The target is a ribosomal protein S18 acetylase RimI-like enzyme from Halomonas.

Target sequence: MSQPQVGVWHASRAELARRGRLVRDLVREEQARQQGTLIQGINLEAYLDRILARDEFVLLEVEGRLCGFCAFYIHDLTLDSAFITLLLLAPEVRGCGLCRQVLAGVAEVARHRGFEYLTLWGRHDRVDTLRLYQRMGFRALASSDCGEVFMRMAIIERSPLAMTPVPAPAVS

Starting binder sequence: MSEVEEFLEIVEKILKKNPSSSPIYQIARKYLEKAKEVHEKLNNSNLSDEEREKLKKKLSRLLSYLLAFIKSYMLTR

Backbone model:
Amino acid sequence: MSQPQVGVWHASRAELARRGRLVRDLVREEQARQQGTLIQGINLEAYLDRILARDEFVLLEVEGRLCGFCAFYIHDLTLDSAFITLLLLAPEVRGCGLCRQVLAGVAEVARHRGFEYLTLWGRHDRVDTLRLYQRMGFRALASSDCGEVFMRMAIIERSPLAMTPVPAPAVS
Amino acid sequence: MSEVEEFLEIVEKILKKNPSSSPIYQIARKYLEKAKEVHEKLNNSNLSDEEREKLKKKLSRLLSYLLAFIKSYMLTR
């Protein structure tokens, strides 16, 4: 059997706008799956409105279906770090190395724009995910009493251009 | 530079860029300065085991607040 078709790319504003409902559905489904604990302290739809308007996105499609994304904040050039707002993969595509590919795409955007670091929040109880982040070069800088870990990775120059933007198959 | 120092530098950069007088920012500035003090004591003082443990717990609480502050900052930008 052939390998499933996978697309990972930095979405334009137009590409993101066309996929806005699908992005919201992924987050709503995961919020429900986590019984309200994925996004806390803010109304979920207000959160979605903000990140879709503000953040840049690397999208993951598998067999033409949106299966994940990373939303990241990269608009403050006076900081040396880009900030991952939300990294989300649908359950059926986890554990296949796709998280690494999505994060590599984010790092390449950040590197191209002159950022030195990428940051994210991890969770103590997600041991395999923390190990993945550490293998990519993320280091824990601080931890909270509620089990969140703030991590930072230095962005390595000479990243491959394999994530070069080519219009996604759904762009028409 | 230690991981805590790296983290506190990120917090400091954000606070210097944002001279807001809101209570959330004022508390963050206070906690940043206190976290620097506690971290320095842990690194540079002869402490009993009891004193060291109390300061470690205090630092953990200060860092937890500052982590929540950064997360809120990123969500409200």

All structures and binding effects described here come from computation, and none has been measured in an experiment.

## Trial 1: E3P + K17L

Both changes fall in the binder's first helix. E3 forms a salt bridge with target R139 and rests on target L141, while K17 pairs with target D76.

The predicted effect is neutral, and the starting design remains the current lead. P3 still meets target L141, and L17 settles against target T78 and L79. Either the lost salt bridges contribute little or the new packing makes up for them.

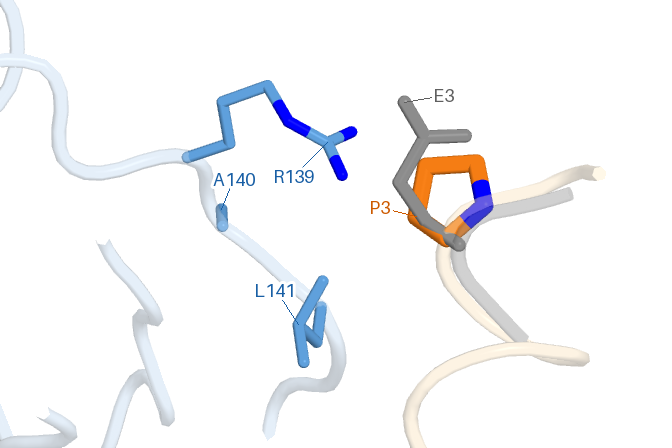
E3P beside target R139, A140 and L141, with the old side chain gray, the new one orange and target residues blue. Each close-up shows one of several predicted models, with close polar atoms joined by dashes; the text follows the consensus of the predictions, so the two can differ.

## Trial 2: I14Y + S64M + L75Q

Binder I14 touches target L79. In the third helix, S64 lies against target S144 and hydrogen-bonds to the backbone of target D145, while L75 contacts target Y47 and bonds to the backbone at target R50.

The variant is a far poorer predicted binder, with no reliable placement on the target. Added bulk at 14 or 64, or a polar group at 75, could each be responsible.

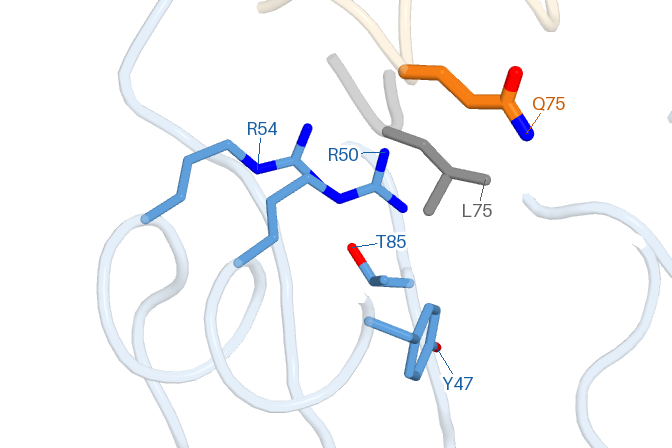
L75Q with target Y47, R50, R54 and T85.

## Trial 3: E6D + R77V

E6, in the binder's first helix, forms salt bridges with target R139 and R152 and touches target L141. R77, at the binder's tip, leans on target Y73.

This pair is predicted to be neutral and is not kept. D6 preserves the salt bridges, so a shorter acid apparently reaches far enough. V77 only grazes target R54 and Y73, while binder I10 picks up target F150. The terminal arginine seems dispensable.

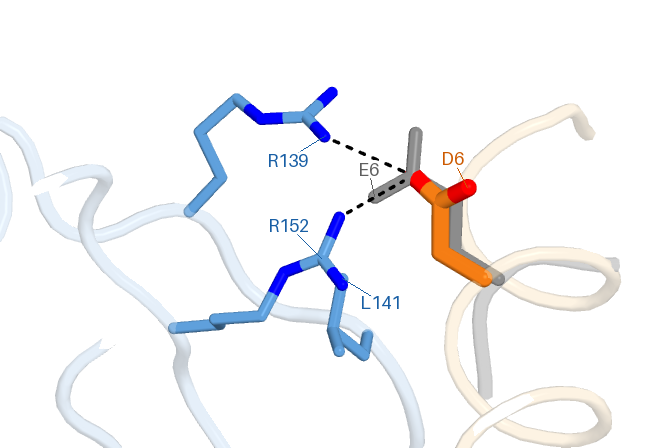
E6D with target R139, L141 and R152.

## Trial 4: E3Y + E6D + I70E

Binder E3 and E6 face target R139 and L141, with E6 also reaching target R152. I70, in the third helix, sits against target W121.

The combination underperforms badly in silico and yields no dependable complex. Since E6D was tolerated earlier, suspicion falls on the other changes. Glutamate at 70 would press a charge against an aromatic ring, although the bulky tyrosine at 3 may also contribute.

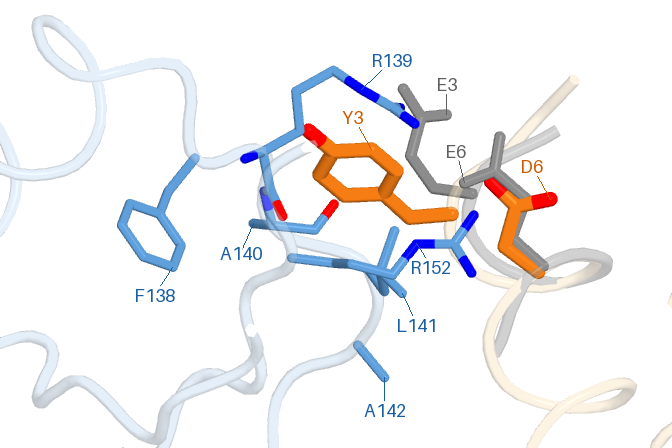
E3Y + E6D laid onto the current lead's pose, near target R139, L141 and R152.

## Trial 5: V4L + E6R

Binder V4 only brushes target L141, whereas E6 is paired with target R139 and R152.

The predicted effect is strongly negative. L4 remains as peripheral as the valine was, but R6 loses the salt bridges and brings its positive charge close to target R152. Repulsion is the likeliest explanation.

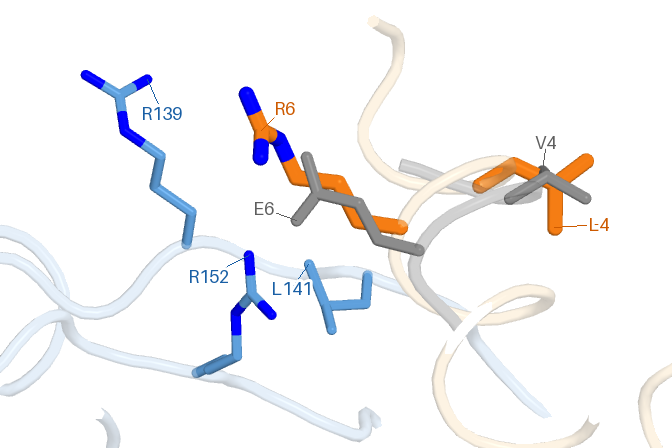
V4L + E6R with target R139, L141 and R152.

## Trial 6: E6V + S64N

These changes replace the binder acid that pairs with target R139 and R152, and the serine that contacts target S144 and the D145 backbone.

In silico the variant is level with the current lead, which stays. V6 retains only the contact with target L141. N64 keeps the backbone hydrogen bond and adds packing against target D145, and binder I70 gains target F150. Unless these gains mask a loss, removing the negative charge at 6 costs much less than reversing it.

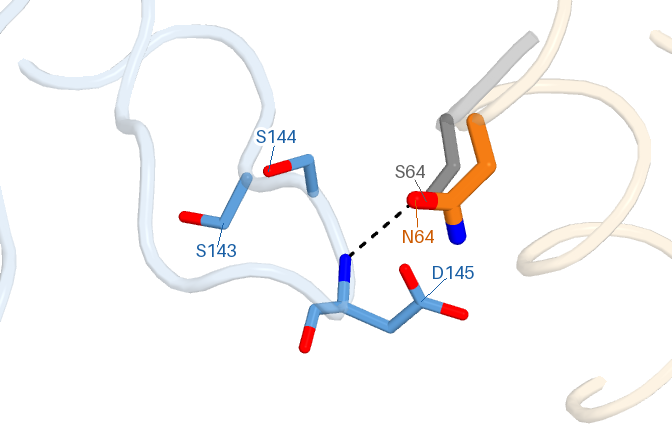
S64N with target S143, S144 and D145.

## Trial 7: E3V + I70D

Binder E3 contacts target R139 and L141, and binder I70 rests on target W121.

The pair is predicted to be highly deleterious, and no convincing pose emerges. Position 3 accepted proline, so losing its charge is an unlikely cause. As in trial 4, an acid at 70 is the stronger suspect, though both trials also alter position 3.

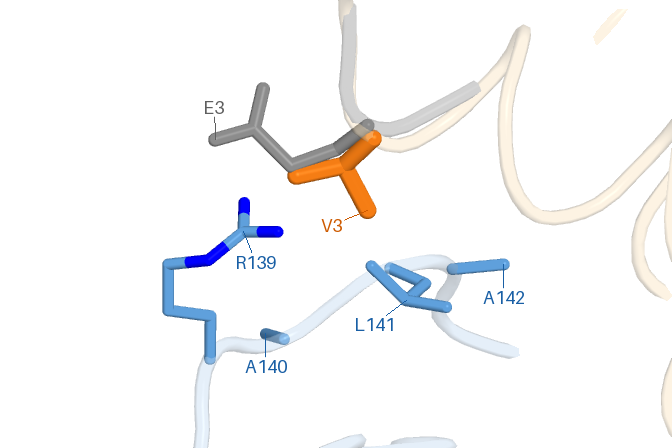
E3V laid onto the current lead's pose, with target R139, A140, L141 and A142.

## Trial 8: F7Y + L67K

These binder residues, from the first and third helices, cover the same stretch of target strands. F7 touches target L141, A142 and F150, and L67 spans target A142, S143, S144 and F150.

The result is a much poorer predicted binder whose position on the target is uncertain. A hydroxyl at 7 and a charge at 67 both bring polarity into a largely nonpolar contact, where shedding water would probably be costly.

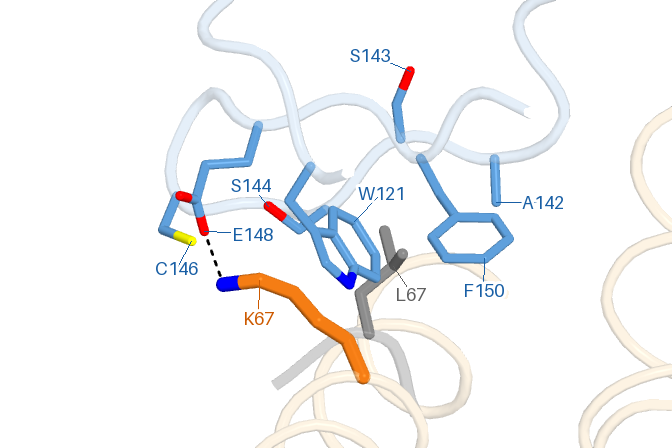
L67K with target W121, A142 to S144, E148 and F150.

## Trial 9: K17N + S60K + L67Y

Binder K17 pairs with target D76, S60 hydrogen-bonds to target D145, and L67 lies across target A142 to S144 and F150.

The variant underperforms by a wide margin in silico. N17 bonds to target T78 and touches L79, while K60 scarcely reaches target D145. Y67 extends to target W121 and E148, but binder S64 loses its hold on target S144 and D145. The larger ring may push this part of the helix away, so extra contacts at one position need not help overall.

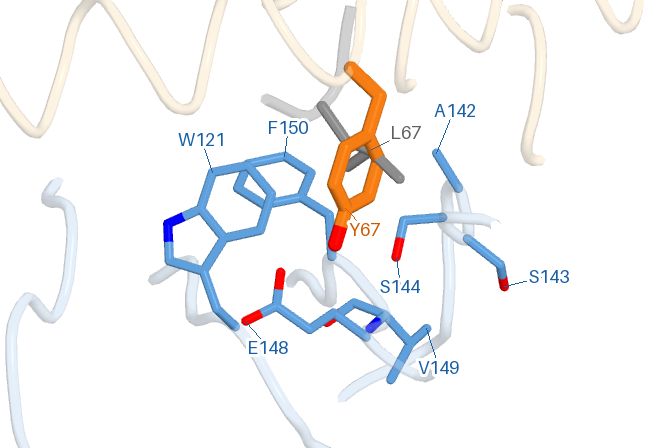
L67Y with target W121, A142 to S144, E148 and F150.

## Trial 10: I70L + M74H

Binder I70 rests on target W121. One turn along the helix, M74 contacts target Y73 and F83 and makes a backbone hydrogen bond with target R54.

This design is a better predicted binder and becomes the current lead. L70 reaches target F150 as well as W121. H74 gives up target Y73 but keeps F83 and R54, and hydrogen-bonds to target T85. Binder R77 gains a backbone bond with target R50, while L75 loses target Y47. Leucine may fit the aromatic patch more closely, and histidine offers both a flat face and polar atoms, but their contributions cannot be separated.

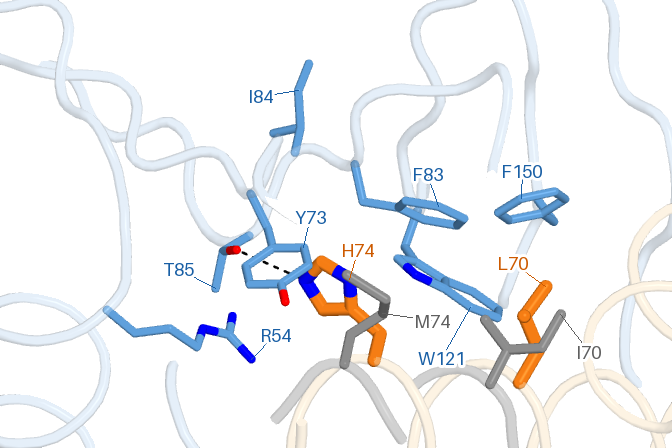
I70L + M74H with target R54, Y73, F83, T85, W121 and F150.

## Trial 11: S64V + R77D

Binder S64 holds target S144 and the D145 backbone. R77 touches target Y73 and makes backbone hydrogen bonds with target R50 and R54.

The predicted effect is sharply negative. V64 makes no lasting contact, and D77 only skims its former partners. Binder S60 also loses target D145, L67 loses target F150, and H74 shifts from target T85 to W121 and F150. Since valine was tolerated at 77, the lost hydrogen bond at 64 is a plausible cause, though an acid at the tip may also hurt.

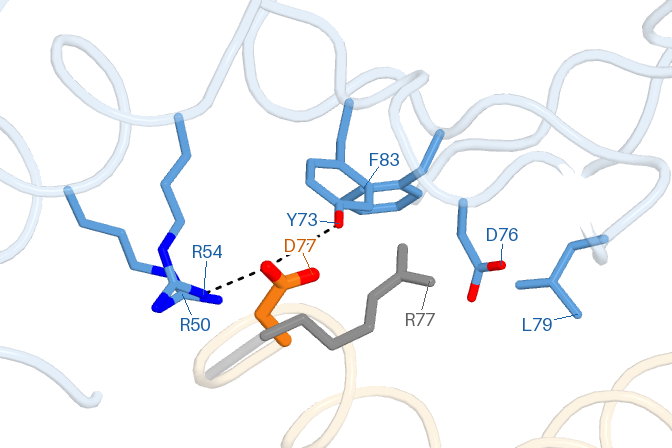
R77D with target R50, R54, Y73, D76, L79 and F83.

## Trial 12: E6Q + F7A + L67M

Binder E6 pairs with target R139 and R152, and F7 covers target L141, A142 and F150. L67 now touches target W121 along with A142 to S144 and F150.

Together the changes are predicted to be very deleterious, leaving no trustworthy pose. An uncharged residue at 6 was accepted before. More probably, alanine leaves a gap where the phenyl ring sat, and the flexible methionine may add to the damage.

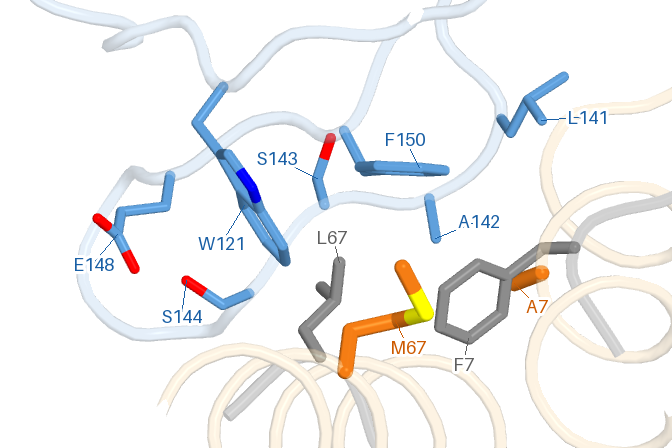
F7A + L67M laid onto the current lead's pose, with target W121, L141 to S144 and F150.

## Trial 13: S60L + R61Q + L70H

In the binder's third helix, S60 bonds to target D145, R61 barely reaches that same residue, and L70 lies against target W121 and F150.

The variant falls far behind in silico and cannot be placed with confidence. Histidine at 70 fits the pattern of polar residues faring poorly there, although leucine at 60 also removes a hydrogen-bonding group.

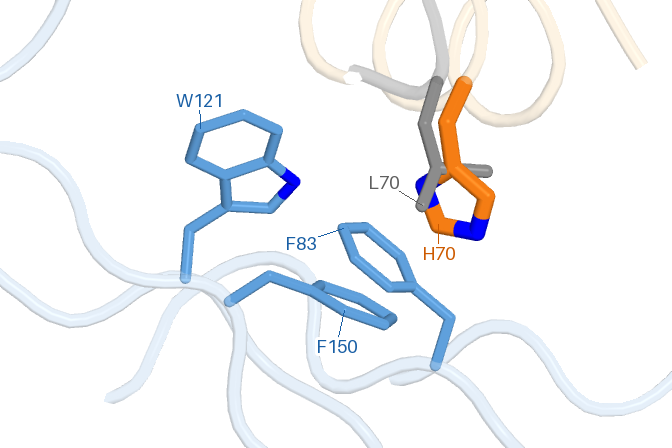
L70H with target F83, W121 and F150.

## Trial 14: F7M + K13H + S60N

Binder F7 sits on target L141, A142 and F150. K13 forms a salt bridge with target D80, and S60 bonds to target D145.

Predicted binding is much poorer, and the complex is left unresolved. Methionine is nonpolar but may not replace a broad, rigid ring. Histidine, shorter than lysine and mostly uncharged, would probably also weaken the pairing with target D80.

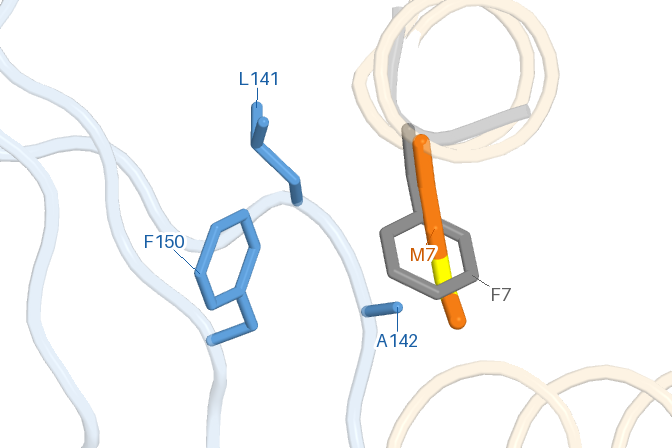
F7M laid onto the current lead's pose, with target L141, A142 and F150.

## Trial 15: I10H + S64N + L75A

Binder I10 touches target R152, and S64 contacts target S144 and the D145 backbone. L75 now contributes only a backbone hydrogen bond with target R50.

This variant outperforms the current lead in silico and takes its place. H10 lies against target F150, N64 bonds to both the backbone and side chain of target D145, and A75 keeps the R50 bond. Binder H74 trades target T85 for W121 and F150, and K13 packs against target D80. Meanwhile, binder S60 releases target D145 and L67 releases target F150.

The asparagine's firmer hold is a possible reason for the gain. However, S64N was part of a neutral pair in trial 6, so it cannot take sole credit.

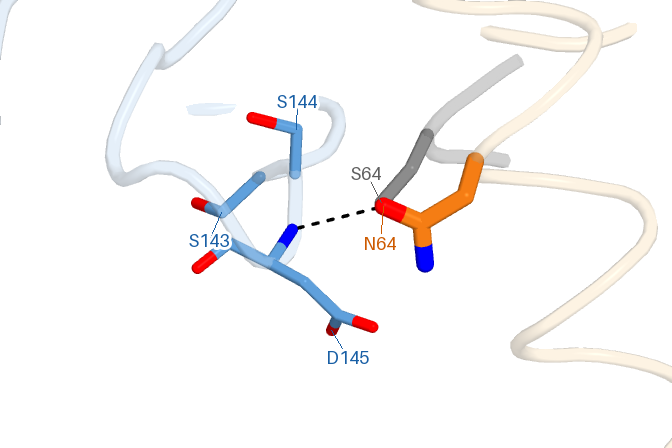
S64N with target S143, S144 and D145.

## Trial 16: V4M + F7N + H74V

Binder V4 grazes target L141, and F7 covers target L141, A142 and F150. H74 contacts target F83 and F150, hydrogen-bonds to W121 and makes a backbone bond with R54.

The predicted effect is heavily negative, with no credible binding pose. Asparagine at 7 removes a large nonpolar surface, and valine at 74 has neither a ring nor a polar group. Either could explain the drop.

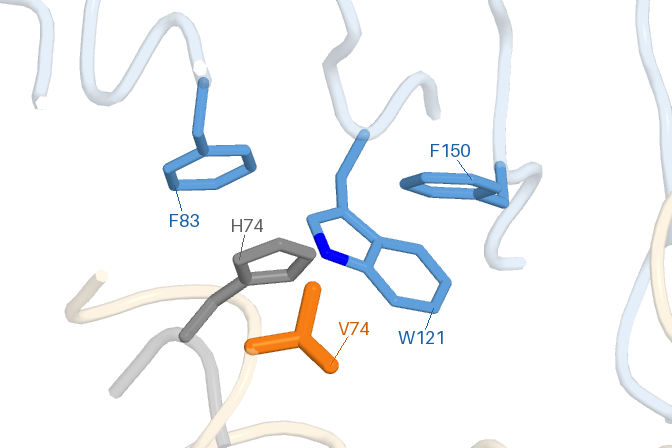
H74V laid onto the current lead's pose, with target F83, W121 and F150.

## Trial 17: V4P + E6A + K71E

Binder V4 is at the fringe of target L141, and E6 pairs with target R139 and R152. K71 lies along target W121 and E148, forming a salt bridge with the latter.

This is a far poorer predicted binder, again without a reliable pose. Glutamate at 71 would face another acid, and proline at 4 could disturb the first helix. E6A is less suspect, given the tolerance of valine there.

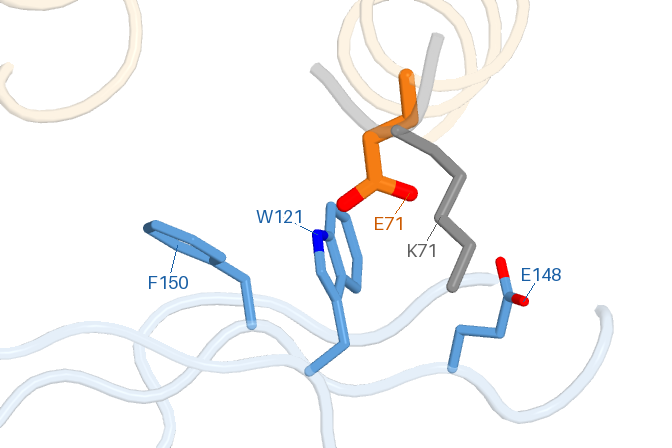
K71E laid onto the current lead's pose, with target W121, E148 and F150.

## The best design

The best design comes from trial 15 and carries I10H + S64N + I70L + M74H + L75A. It is a far better predicted binder than the starting design, and its interface is modelled with confidence.

Final binder sequence: MSEVEEFLEHVEKILKKNPSSSPIYQIARKYLEKAKEVHEKLNNSNLSDEEREKLKKKLSRLLNYLLAFLKSYHATR

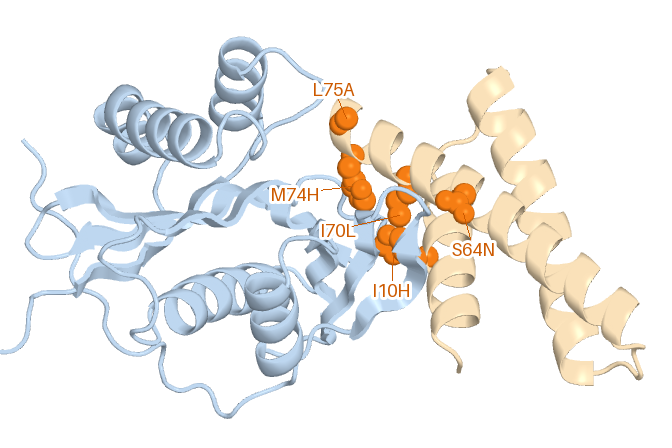
The whole final complex, with the target pale blue, the binder pale orange and the changed side chains as orange spheres.

## What this target wants

The predictions favor a nonpolar core of binder F7, L67 and L70 over the target strands bearing W121, L141, A142 and F150. Every variant that replaced F7 or L67, or made position 70 polar, fared much worse, although each carried other changes too. Histidines at binder positions 10 and 74 suit the edge of this aromatic patch.

Around the core, the predictions favor a small hydrogen-bonding residue at binder position 64, such as asparagine, facing target D145. They also support keeping binder K71 opposite target E148 and, less clearly, K13 opposite target D80. Binder position 6 accepts an acid or valine beside target R139 and R152. Positions 3, 17 and 77 allow some substitution, and alanine suffices at 75, where the contact runs through the backbone.

The features to avoid, by these predictions, are charges in the core, a smaller residue at 7, tyrosine at 7 or 67, a nonpolar residue at 64, and like charges facing the target from 6 or 71.